A glutamate on a strand of glutathione peroxidase from Janthinobacterium marked the site for this nanobody, placing a charge right beside a hydrophobic patch. All structures and binding outcomes described here were computed, and none was measured.

Target sequence: MTPMNDTTTLPPLPDRLSIDPSSLYHVAAVFENDVGIRFNDKERLDVEEYCISERWIKVASTKSLDRRGRPLQIKLKGKVEAFYR

Starting nanobody: DVQLVESGGGLVQPGGSLRLSCAASGFTSSINLMGWFRQAPGKEREFIGAIRIGFGAIYYAISERGRFTISRDNSKNTLYLQMNSLRPEDTAVYYCAASTEYIPDLGIARNYSYWGQGTLVTVSS

Folding the sequences together gives this model.
């Protein structure tokens, strides 16, 4: 009989979260699950970071690259909701 | 280490559809980015698109005209490439690639550390 009990409990979704493992706002345990983002009540699939209290998301454009060939990052202000799918 | 295995390639007629799969195994919890590339005979590897793990952000090369769709089954660590309206110029070996690091330049093949051995897609009458 294993003493294991609570490893399936979902961690609370933080106010700010980044997919970048080097970010102070990266929480690896959250990303063990499917996380979705709604921005202004519509789900977006292009989000790389969000902050609910500051009301923004960071998205990367696949149509625009900076001078080094990197996708342009854009901060969009609006209502942010995070959820587990 | 991460292992990637592509499947679903084959012979298909022009106008047809094909769905490729890429199964990831091993140390998969550290995968940050998964993508599709292809290489036609005598050409450099060409970026098709990629998904950043996490929120599911999906990026496509601008050369496709909405014919290809990338998706992922997070519970199975499987990446998909749905290809529609196939043309003879789509004939290539299709490769799955992955990185455990954050790569800003996600369309550059040499930035990906892990590669499958490829699956051949032939579009011919």

Residues are numbered sequentially along each chain, not by an antibody scheme. The starting nanobody was the first running best.

## Design 1: Asp105Glu

Asp105, in the binder's CDR3, rested against target Arg70. With glutamate there, predicted affinity stayed about level with the running best. The longer side chain kept that contact and reached target Arg68 to form a salt bridge. Exposed ion pairs compete with water, which may explain the lack of benefit. The replacement was not kept.

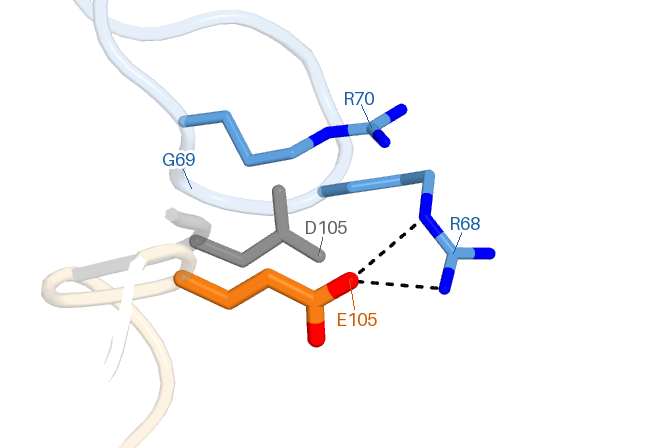
Asp105Glu near target Arg68, Gly69 and Arg70, with the old side chain gray, the new one orange and target residues blue. In every panel, a dashed line is a polar contact in that particular model; the text goes by what most predictions agree on, which may be fewer bonds.

## Design 2: Phe55Trp

Phe55, in the binder's CDR2, nestled among target Leu17, Ile19, Phe31, Val35, Ile37, Val47, Glu48 and Tyr50. Tryptophan compromised predicted affinity and was discarded. The variant could not be placed reliably on the target, so any explanation is an inference, but the double ring may have been too large for this pocket.

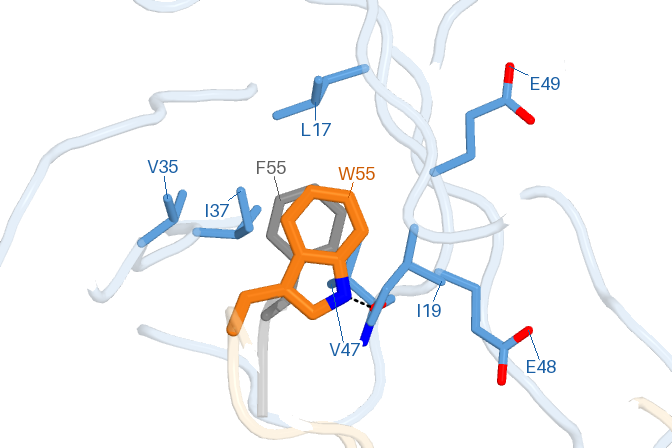
Phe55Trp among target residues including Leu17, Ile19, Val35 and Ile37.

## Design 3: Phe55Tyr

Tyrosine added just a hydroxyl to the binder ring that touched target Leu17, Phe31 and their neighbours. This variant was predicted to bind worse, and phenylalanine stayed. Its binding geometry was uncertain. A buried hydroxyl needs a hydrogen-bond partner to repay its lost water, and the pocket may have offered none.

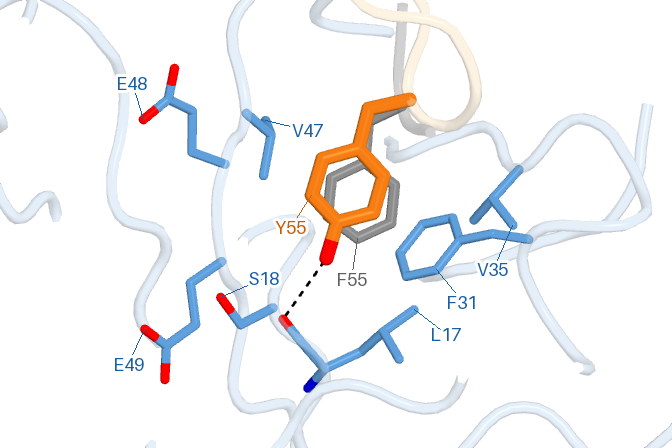
Phe55Tyr with target Leu17, Phe31, Val35 and Val47.

## Design 4: Pro104Ile

Binder Pro104, in CDR3, lay against target Arg70. Isoleucine gave a hit comparable to the running best in the predictions and was not adopted. It touched the same arginine and nothing new, suggesting that aliphatic bulk alone added little here.

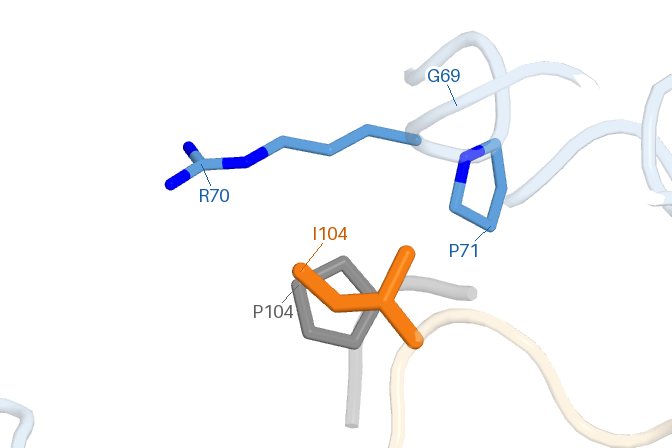
Pro104Ile beside target Gly69, Arg70 and Pro71.

## Design 5: Tyr59Val

Binder Tyr59, in CDR2, hydrogen-bonded to target Glu48 and leaned on Ala60. Following its replacement by valine, computed affinity decreased, so tyrosine was retained. No dependable model of the complex emerged. Valine is short and has no hydroxyl, so it presumably gave up both the reach and the hydrogen bond.

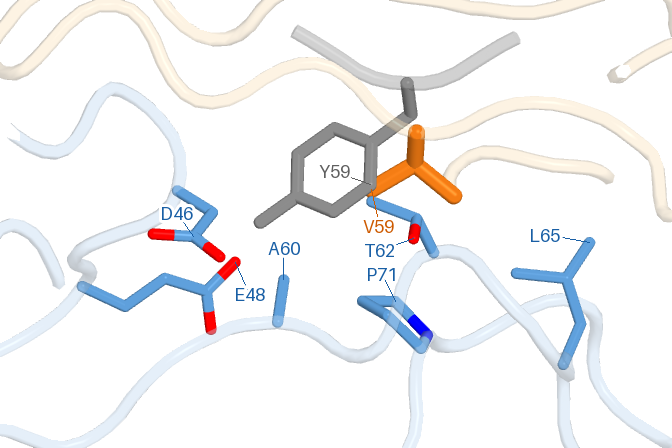
Tyr59Val with target Glu48, Ala60 and Pro71.

## Design 6: Ala57Tyr

Binder Ala57, also in CDR2, touched target Asp46 and shared a backbone hydrogen bond with Leu45. Predicted affinity was compromised by tyrosine, and the running best stood. The new contacts could not be established, though a large ring plausibly crowded a spot where the backbones ran close together.

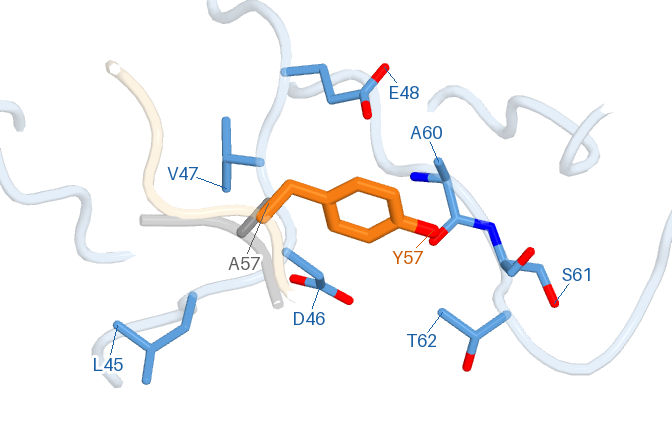
Ala57Tyr laid onto the earlier design's pose, near target Leu45, Asp46 and Val47.

## Design 7: Tyr59Arg

Arginine put a positive charge where binder Tyr59 had met target Glu48 and Ala60. The variant was expected to bind worse and was set aside. A salt bridge to the glutamate was conceivable, but there was no trustworthy structure to support one. Complementary charge apparently could not substitute for a rigid ring holding a hydroxyl in place.

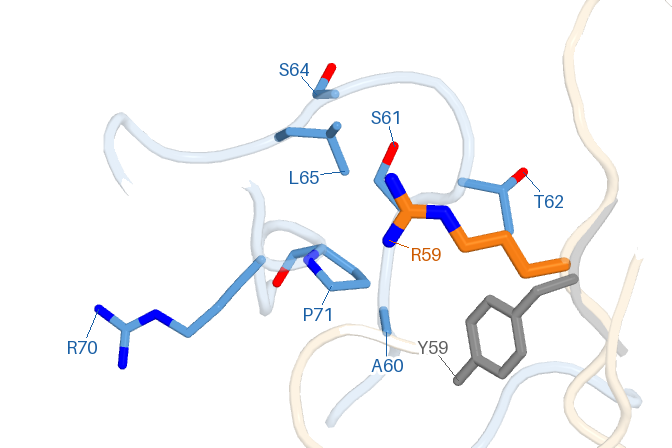
Tyr59Arg overlaid on the earlier design's pose, with target Ala60, Thr62, Leu65 and Pro71.

## Design 8: Phe55Leu

Leucine kept binder position 55 hydrophobic but removed the ring that contacted target Ile19, Phe31 and Val35. The result was a weaker predicted hit than the running best and was dropped. Its placement remained unresolved. Hydrophobicity alone seemed insufficient, perhaps because a smaller, branched side chain filled the pocket less completely.

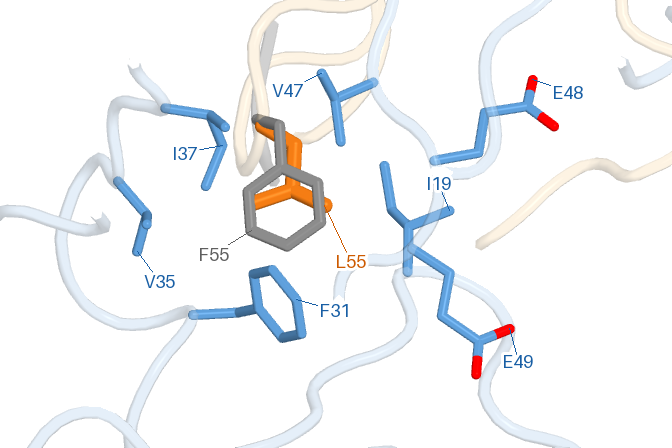
Phe55Leu amid target Ile19, Phe31, Val35 and Ile37.

## Design 9: Phe55Thr

Threonine, small and polar, replaced the same binder ring between target Leu17, Ile37 and Val47. Modelled affinity fell, leaving the running best unchanged. No convincing bound arrangement was found; threonine would probably leave much of the pocket empty while bringing a hydroxyl into oily surroundings.

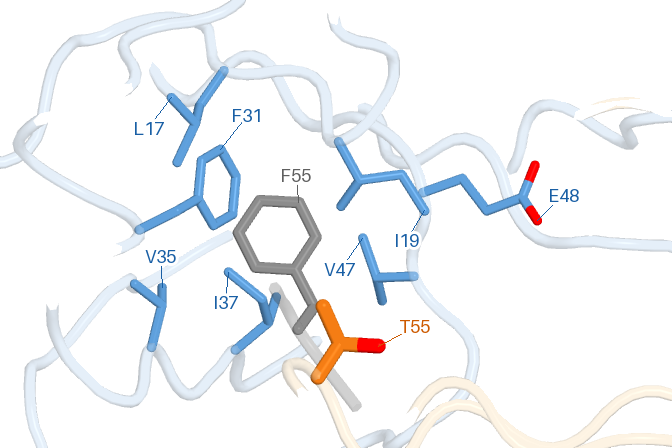
Phe55Thr with target Leu17, Ile19, Ile37 and Val47.

## Design 10: Pro104Tyr

Tyrosine replaced binder Pro104, whose contact had been target Arg70. Predicted affinity improved greatly, and this design became the running best. Tyr104 kept the arginine contact, pressed against target Asp20 and hydrogen-bonded to Asp20 and Ser22.

Contacts also changed elsewhere. Binder Gly54 and Ile58 gained backbone hydrogen bonds with target Val35 and Leu45, respectively, and binder framework Arg72 formed a salt bridge with target Asp34. Binder Arg52 lost its salt bridge to target Glu48, and binder Ala57 its backbone bond to target Leu45. The gain may therefore have reflected a resettling of the whole interface as well as the ring's own contacts.

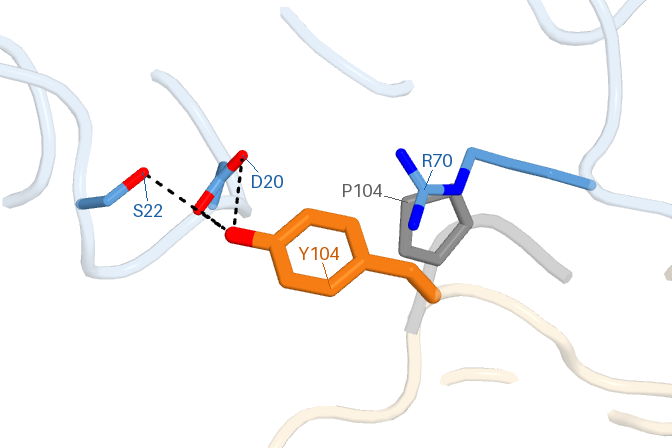
Pro104Tyr with target Asp20, Ser22 and Arg70.

## Design 11: Ala57Thr

In the running best, binder Ala57 touched only target Asp46. The threonine variant was predicted to bind better and was carried forward. Thr57 contacted target Asp46 and Val47 and hydrogen-bonded to the Val47 backbone, while binder Ile58 settled against target Leu45. A small hydroxyl-bearing side chain seemed to suit this tight spot, although the bulkier tyrosine had been tried in a different background.

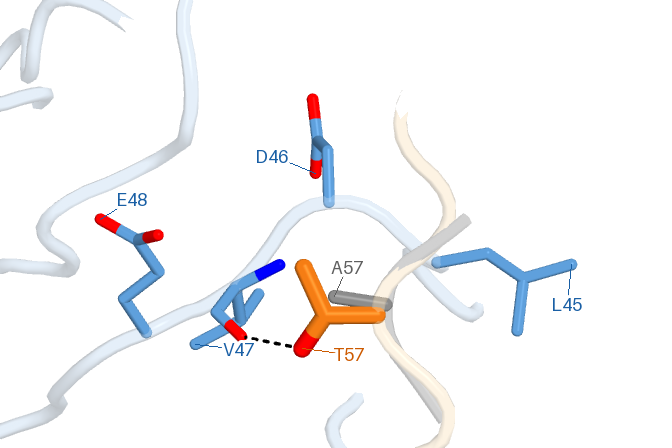
Ala57Thr alongside target Leu45, Asp46, Val47 and Glu48.

## Design 12: Tyr104His/Leu106Gly

Histidine replaced binder Tyr104, which engaged target Asp20, Ser22 and Arg70, and glycine replaced binder Leu106, which lay on target Pro71. Together they gave a weaker computed hit than the running best, and neither was kept. His104 retained only the arginine contact, and Gly106 made no lasting contact. Binder Ile62 also parted from target Lys63, and binder Asp105 lost a salt bridge with target Arg70. Reduced packing was a likely cause, but the effects of the replacements could not be separated.

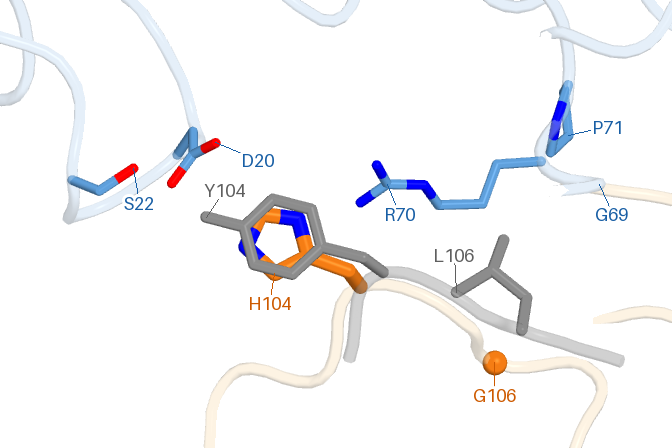
Tyr104His/Leu106Gly near target Asp20, Ser22, Arg70 and Pro71.

## Design 13: Ile58Leu/Asp105Pro

Binder Ile58 met target Leu45 through packing and a backbone hydrogen bond, while binder Asp105 touched target Arg68 and formed a salt bridge with Arg70. With leucine and proline in their respective places, predicted affinity increased, giving a new running best.

Leu58 preserved the isoleucine's contacts, and Pro105 rested on target Gly69. Binder Tyr104 gained contact with target Pro71 but let go of Asp20 and Ser22, suggesting that those hydrogen bonds were dispensable. Proline may have stiffened CDR3 in a useful shape, though neither replacement could be credited alone.

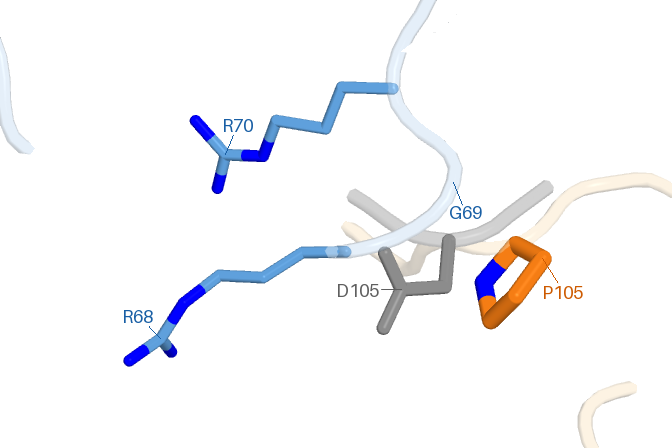
Asp105Pro beside target Arg68, Gly69 and Arg70.

## Design 14: Tyr59Met

Binder Tyr59 now lay against target Glu48, Ala60 and Pro71, still hydrogen-bonding to the glutamate. Methionine severely compromised predicted affinity and was rejected. Met59 found no stable partner, and the nanobody shifted. Binder Thr57 lost its contact with target Asp46 and its bond to Val47, and binder Leu58 its packing against target Leu45, although binder Tyr102 gained a hydrogen bond to target Glu48. Taken with the valine and arginine results, this suggested that Tyr59 helped hold CDR2 in position.

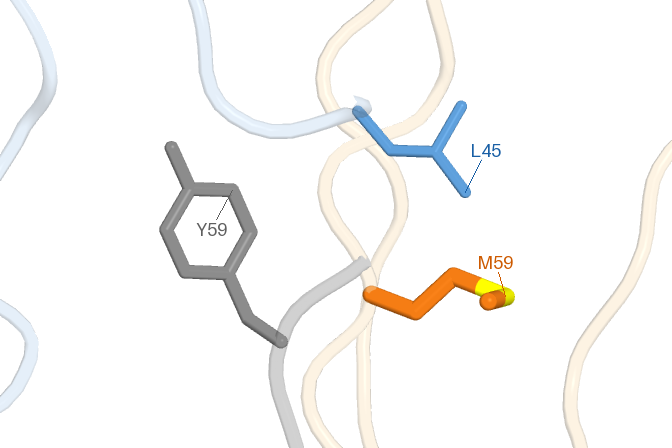
Tyr59Met, with the old binder laid onto the new pose and target Leu45 drawn.

## Design 15: Arg52Lys

Binder Arg52, in CDR2, leaned on target Ile19, and lysine preserved its charge. The variant was predicted to bind far worse, so arginine stayed. Lys52 still touched the same isoleucine, and the contacts did not explain the loss. Even a conservative replacement can carry a large predicted cost.

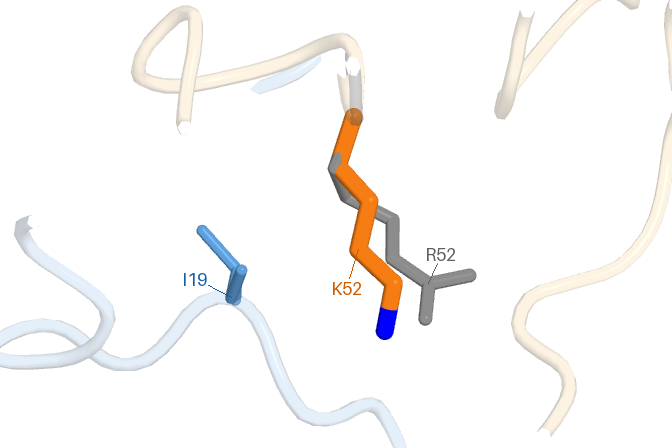
Arg52Lys next to target Ile19.

## Design 16: Phe55Lys

Lysine brought a flexible, charged chain to binder position 55, where phenylalanine contacted the target's hydrophobic pocket and adjacent Glu48. It gave a far weaker predicted hit than the running best and was discarded. The complex could not be modelled with confidence. Losing the ring and burying a charge probably outweighed any attraction to the glutamate.

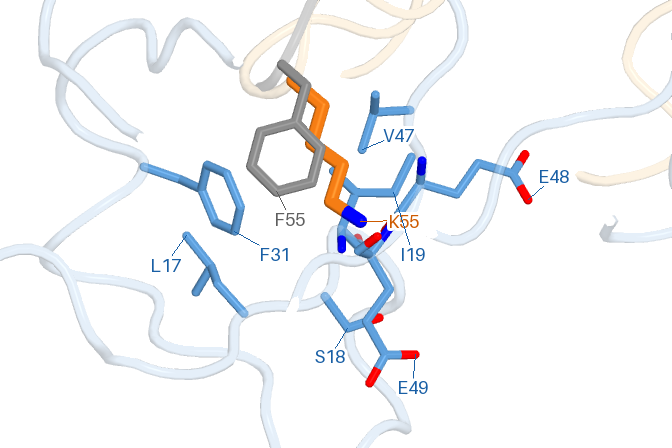
Phe55Lys superimposed on the earlier design's pose, with target Leu17, Ile19, Phe31 and Glu48.

## The overall best and what the target wants

The overall best was design 13, carrying Ala57Thr/Ile58Leu/Pro104Tyr/Asp105Pro. It was predicted to bind far better than the starting nanobody, with a confidently modelled interface.

Final nanobody: DVQLVESGGGLVQPGGSLRLSCAASGFTSSINLMGWFRQAPGKEREFIGAIRIGFGTLYYAISERGRFTISRDNSKNTLYLQMNSLRPEDTAVYYCAASTEYIYPLGIARNYSYWGQGTLVTVSS

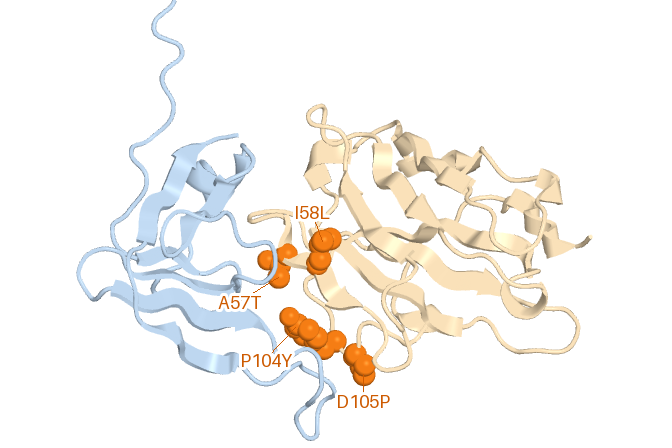
The whole final complex, with the target pale blue, the binder pale orange and side chains that differ from the start as orange spheres.

The predictions favored an interface anchored by the binder's CDR2. Phenylalanine suited position 55, in the pocket lined by target Leu17, Ile19, Phe31, Val35 and Ile37. Tyrosine suited position 59, facing target Glu48, and arginine was strongly preferred to lysine at 52. A small hydrogen-bonding threonine at 57 complemented the backbone bonds from binder Gly54 and Leu58. In CDR3, the predictions favored tyrosine at 104 against target Arg70 and Pro71, and proline at 105 when paired with leucine at 58.

They argued against larger, smaller or more polar side chains at binder position 55, a bulky ring at 57, giving up the tyrosine at 59, and trimming 104 and 106 together. Charge offered to nearby target residues brought no predicted gain, so the preference was for close-fitting rings and hydrogen bonds to the target's backbone.